Researcher: The target is an archaeal PIN domain protein: MPSGNTKFLLDTYAWIEYFRGSSKGEIVNDLIDSEIIYTSIISIAELSDKYYRENLSEEWQDRYRFIVSESYIIQLSMEIAQRSGTRKWKLREENEDIGLADAMIIETAIQKKLTLVSGDPHFENLDNLLFLK

The starting nanobody, numbered sequentially along its chain, is: EVQLQASGGGLVQPGGSLRLSCAASGITYSINIMSWYRQAPGKQREVVATINIRGRAKYQDSVEGRFTISRDMAKNTVYLQMNSLKPEDTAVYFCNAQRYFNGFRDYWGQGTQVTVSS

Modeller: All structures and outcomes here are computed rather than measured, with each effect coming from a comparison of predicted interfaces.

Researcher: What does F to K at position 104, in the nanobody's CDR3, do?

Modeller: The modelled interface improves. Phenylalanine only grazes the target's D62, whereas lysine lies against it and forms a salt bridge, so complementary charge probably helps. The binder's F101 also gains a backbone hydrogen bond to target Y18. This design becomes the current lead.

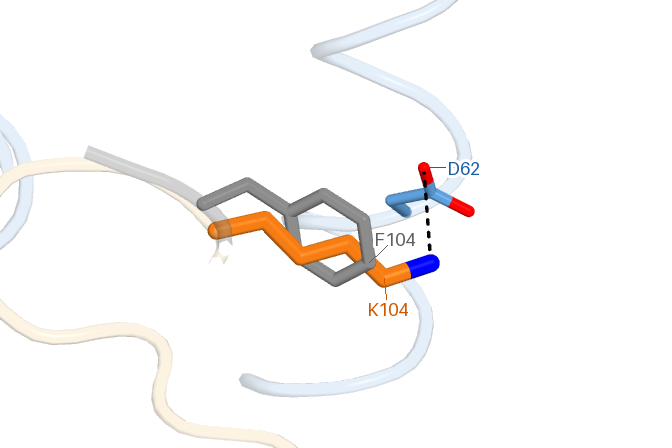
F to K at position 104 beside target D62, with the old side chain gray, the new one orange and target residues blue. Each close-up shows one of several predicted models, with close polar atoms joined by dashes; the text goes by what most predictions agree on, which may be fewer bonds.

Researcher: And F to Y at position 101, in the same loop?

Modeller: That design ranks far lower. Phenylalanine rests against the target's Y18, G21, G25, E26 and N29, a largely helical patch where glycines leave room for a ring. Tyrosine keeps those contacts and adds hydrogen bonds to the target backbone at G21 and S22, but the binder's Y29 loses its hydrogen bond to E26. Accommodating the hydroxyl may disturb a close fit. F101 stays.

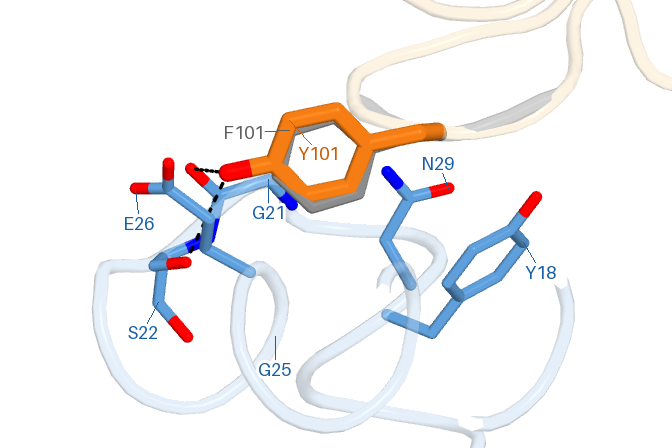
F to Y at position 101, with target Y18, G21, S22, G25, E26 and N29.

Researcher: How does N to W at position 32, in CDR1, fare?

Modeller: The modelled interface deteriorates sharply. Asparagine donates or accepts a hydrogen bond with target Y18 and sits against F66. With tryptophan, the nanobody has no reliable placement, so there are no new contacts to read. The large ring may not fit where the small amide does.

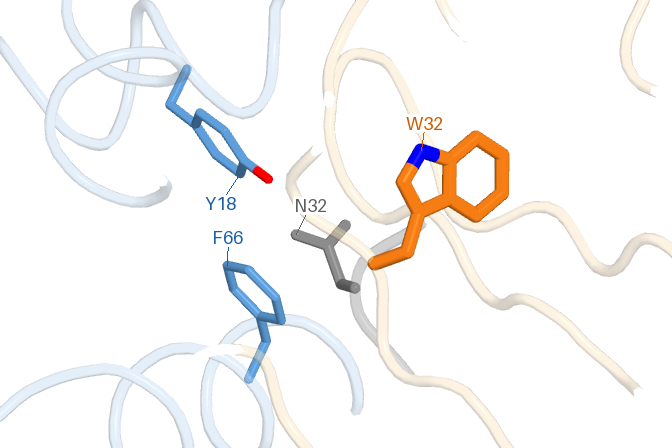
N to W at position 32, with target Y18 and F66.

Researcher: What about F to L at position 101?

Modeller: It is computed to be strongly unfavorable, and the binding geometry becomes uncertain. Leucine is still hydrophobic, but it may be a poor substitute for a flat ring spread between the target's Y18 and N29.

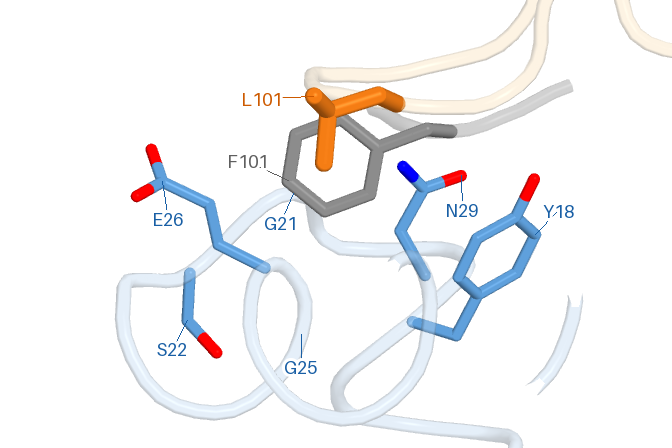
F to L at position 101, with target Y18, G21, S22, G25, E26 and N29.

Researcher: Suppose we change Y to I at position 29, in CDR1.

Modeller: Predicted affinity decreases greatly. The binder's tyrosine both leans on target E26 and hydrogen-bonds to it. Isoleucine has no polar side-chain group to offer that acid, a plausible cause, although the variant has no dependable docking position to confirm it. The current lead keeps Y29.

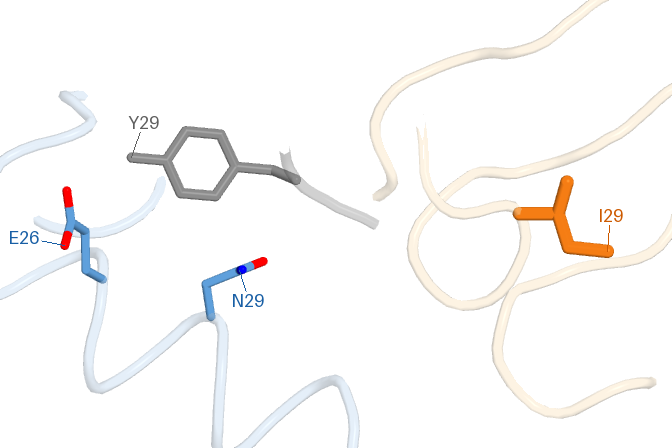
Y to I at position 29, laid onto the earlier design's pose, with target E26 and N29.

Researcher: What happens with F to Q at position 101?

Modeller: The design ranks much lower, and how it meets the target is unresolved. A flexible, polar glutamine presumably cannot replace the ring's broad contact with target Y18 and the nearby glycines.

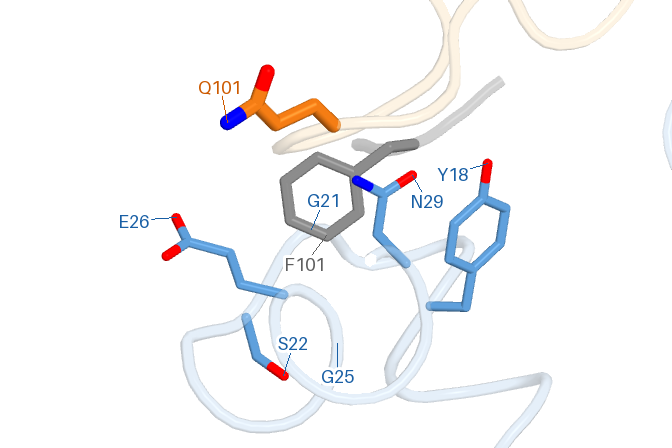
F to Q at position 101, with target Y18, G21, S22, G25, E26 and N29.

Researcher: And R to K at position 54, in CDR2?

Modeller: Predicted affinity increases. Both residues hydrogen-bond to the target backbone at I32 and E35, where a helix gives way to a loop. Exposed carbonyls at a helix end generally suit a positively charged donor, but the unchanged contacts don't explain why lysine does better. K54 joins K104 in the current lead.

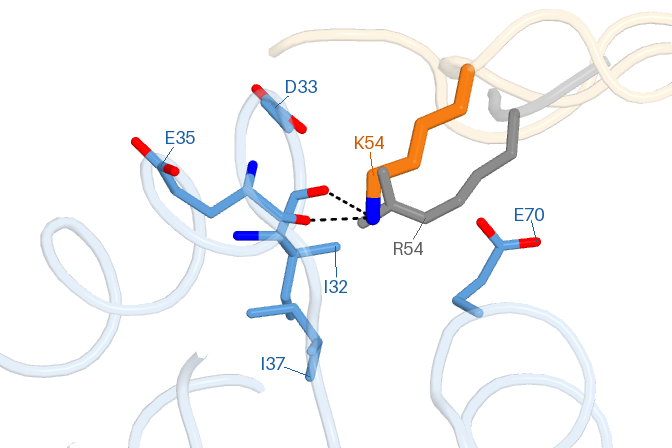
R to K at position 54, with target I32, D33, E35, I37 and E70.

Researcher: How about F to I at position 101?

Modeller: The modelled interface deteriorates badly, with no trustworthy arrangement of the two proteins. Isoleucine branches close to the backbone and probably cannot lie across the target's Y18, G21 and G25 as phenylalanine does.

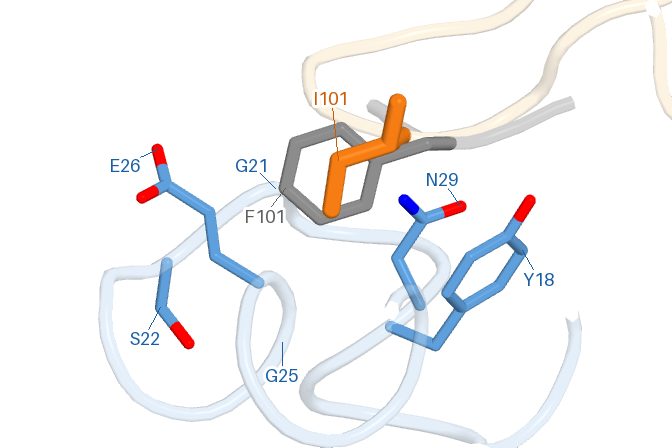
F to I at position 101, with target Y18, G21, S22, G25, E26 and N29.

Researcher: What does F to L at position 101 do now that the binder carries K54?

Modeller: It ranks lower than the current lead, though the drop is milder than before. This time the contacts can be read. Leucine retains the backbone hydrogen bond to target Y18 and still touches Y18, E26 and N29, but loses G21 and G25. The binder's Y29 also stops resting on E26. This suggests that phenylalanine's shape matters beyond its hydrophobicity, and it stays.

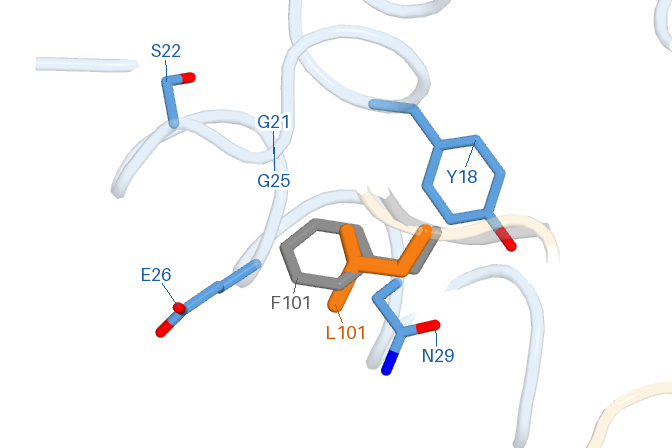
F to L at position 101, with target Y18, G21, S22, G25, E26 and N29.

Researcher: And N to G at position 102, in CDR3?

Modeller: This mutation is computed to be favorable. Asparagine lies against the target's R20 and G21. Glycine gives up those contacts but preserves the main-chain hydrogen bond with target Y18. Its flexibility may let the loop make that bond with less strain, though the contacts alone don't show why it wins. G102 is carried into the current lead.

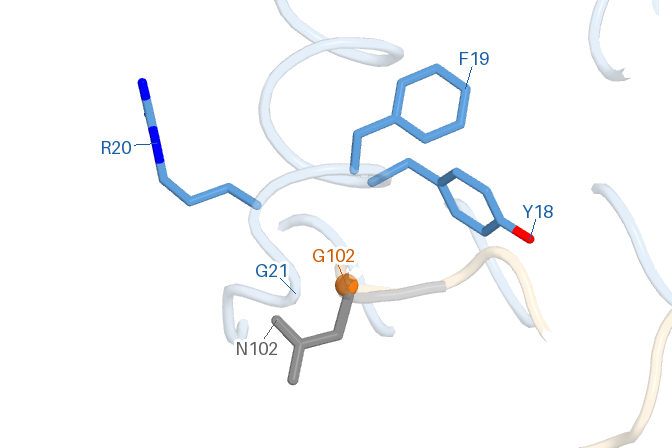
N to G at position 102, with target Y18, F19, R20 and G21.

Researcher: What comes of R to T at position 56, in CDR2?

Modeller: The ranking is essentially unchanged. Arginine hydrogen-bonds to the backbone of target S69, while the shorter threonine makes no lasting contact. That bond therefore seems to contribute little. The current lead retains R56.

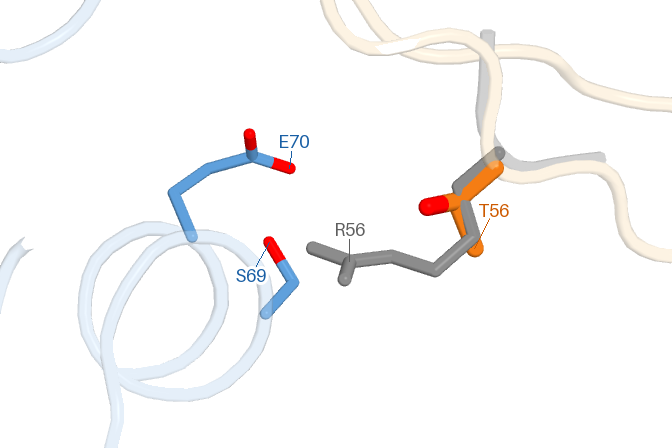
R to T at position 56, with target S69 and E70.

Researcher: What if we change G to D at position 103, in CDR3?

Modeller: Predicted affinity decreases. Glycine makes a main-chain hydrogen bond with target F19. Aspartate loses it and only brushes F19 and R63, forming no salt bridge with that arginine. Adding a side chain may keep the two backbones from approaching closely, so G103 remains.

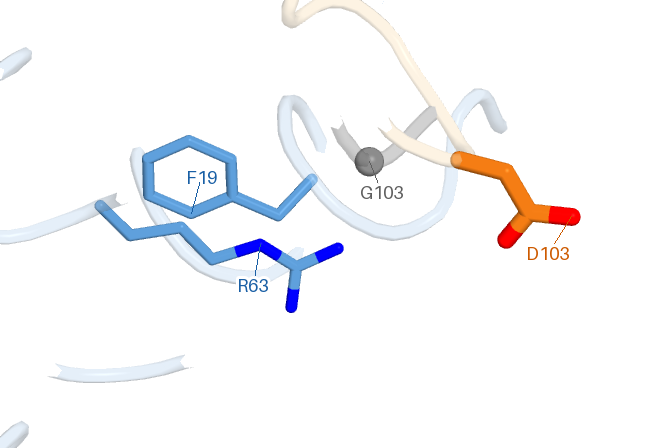
G to D at position 103, with target F19 and R63.

Researcher: And I to P at position 53, in CDR2?

Modeller: The modelled interface deteriorates. Isoleucine sits against D33 on the target helix, whereas proline makes only glancing contact with D33 and E70. Elsewhere, the binder's S30 gains a hydrogen bond to target N29, and its Y100 gains contact with target D62. These apparently fail to offset the lost packing or proline's constraint on the loop.

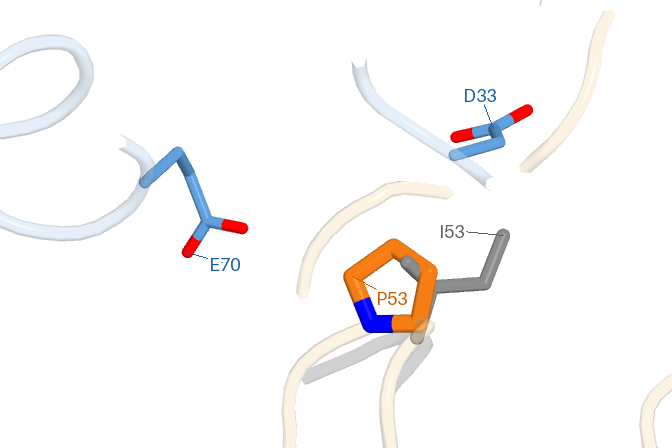
I to P at position 53, with target D33 and E70.

Researcher: How does K to I at position 54 compare?

Modeller: It ranks far below the current lead. Lysine's hydrogen bonds to the target backbone at I32 and E35 disappear, and isoleucine finds no stable contact, although the binder's Y100 picks up target D62. The site appears to need the long, charged donor that both lysine and arginine provide.

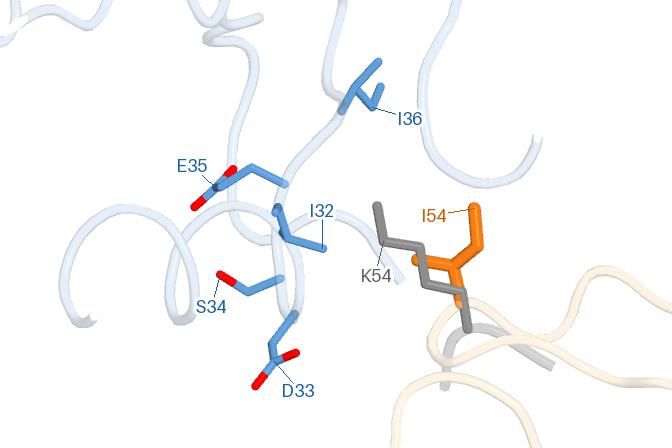
K to I at position 54, with target I32, D33, S34, E35 and I36.

Researcher: What about Y to V at position 100, in CDR3?

Modeller: Predicted affinity decreases steeply. Tyrosine nestles among the target's aromatic Y18, F19 and F66, while valine reaches only F19 and F66. CDR1 suffers too: the binder's Y29 loses its hydrogen bond and packing with target E26, and its N32 loses the bond to Y18. The large ring may help seat both loops, and it stays.

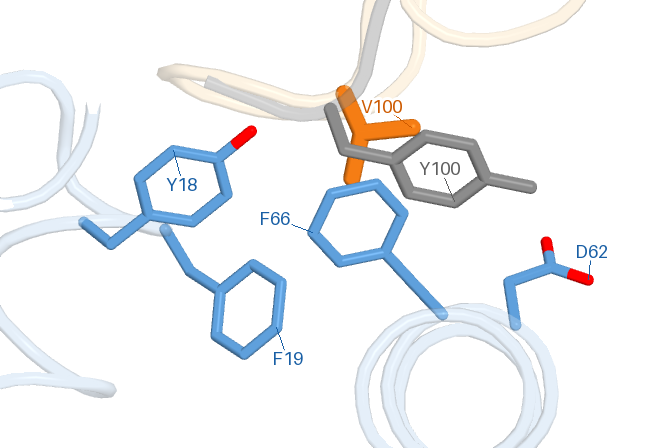
Y to V at position 100, with target Y18, F19, D62 and F66.

Researcher: And K to F at position 54?

Modeller: That is computed to be highly unfavorable. Phenylalanine settles against target D33 but cannot make lysine's hydrogen bonds to the I32 and E35 backbone. As with isoleucine, a nonpolar side chain seems ill suited to this helix end. The current lead keeps K54.

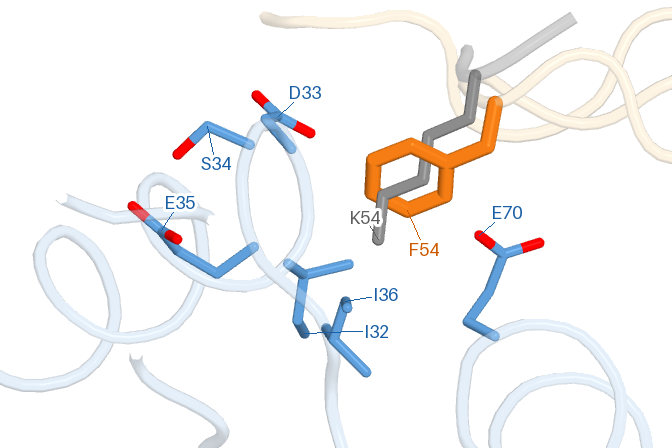
K to F at position 54, with target I32, D33, S34, E35, I36 and E70.

Researcher: Which design ranks highest overall?

Modeller: The one combining F to K at position 104, R to K at position 54 and N to G at position 102. It ranks far above the starting nanobody, and its interface is predicted with confidence.

Its sequence is: EVQLQASGGGLVQPGGSLRLSCAASGITYSINIMSWYRQAPGKQREVVATINIKGRAKYQDSVEGRFTISRDMAKNTVYLQMNSLKPEDTAVYFCNAQRYFGGKRDYWGQGTQVTVSS

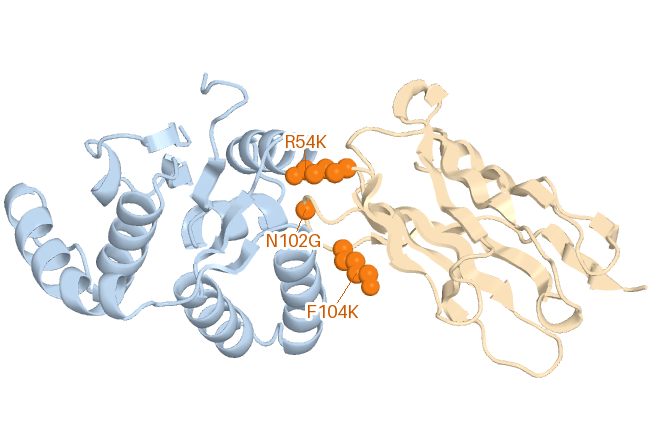
The whole final complex, with the target pale blue, the binder pale orange and side chains that differ from the start as orange spheres.

Researcher: So what does this target want from a binder?

Modeller: The predictions favor aromatic rings at the center: binder Y100 against target Y18, F19 and F66, and binder F101 across Y18, G21 and G25. Beside them, glycines at 102 and 103 suit main-chain bonding to target Y18 and F19.

Around that core, they favor lysine at 104 for target D62 and lysine at 54 for the I32 and E35 backbone. They also favor keeping binder Y29 for target E26, a compact N32 for Y18, and I53 against D33. The binder's S30 and N52 hydrogen-bond to target D33 and E70 but are untested, while position 56 tolerates threonine.

The changes to avoid, on these predictions, are nonpolar residues at 54, isoleucine at 29, tryptophan at 32, proline at 53, valine at 100 and aspartate at 103. At 101, every replacement tried ranks lower, even tyrosine with its added hydrogen bonds.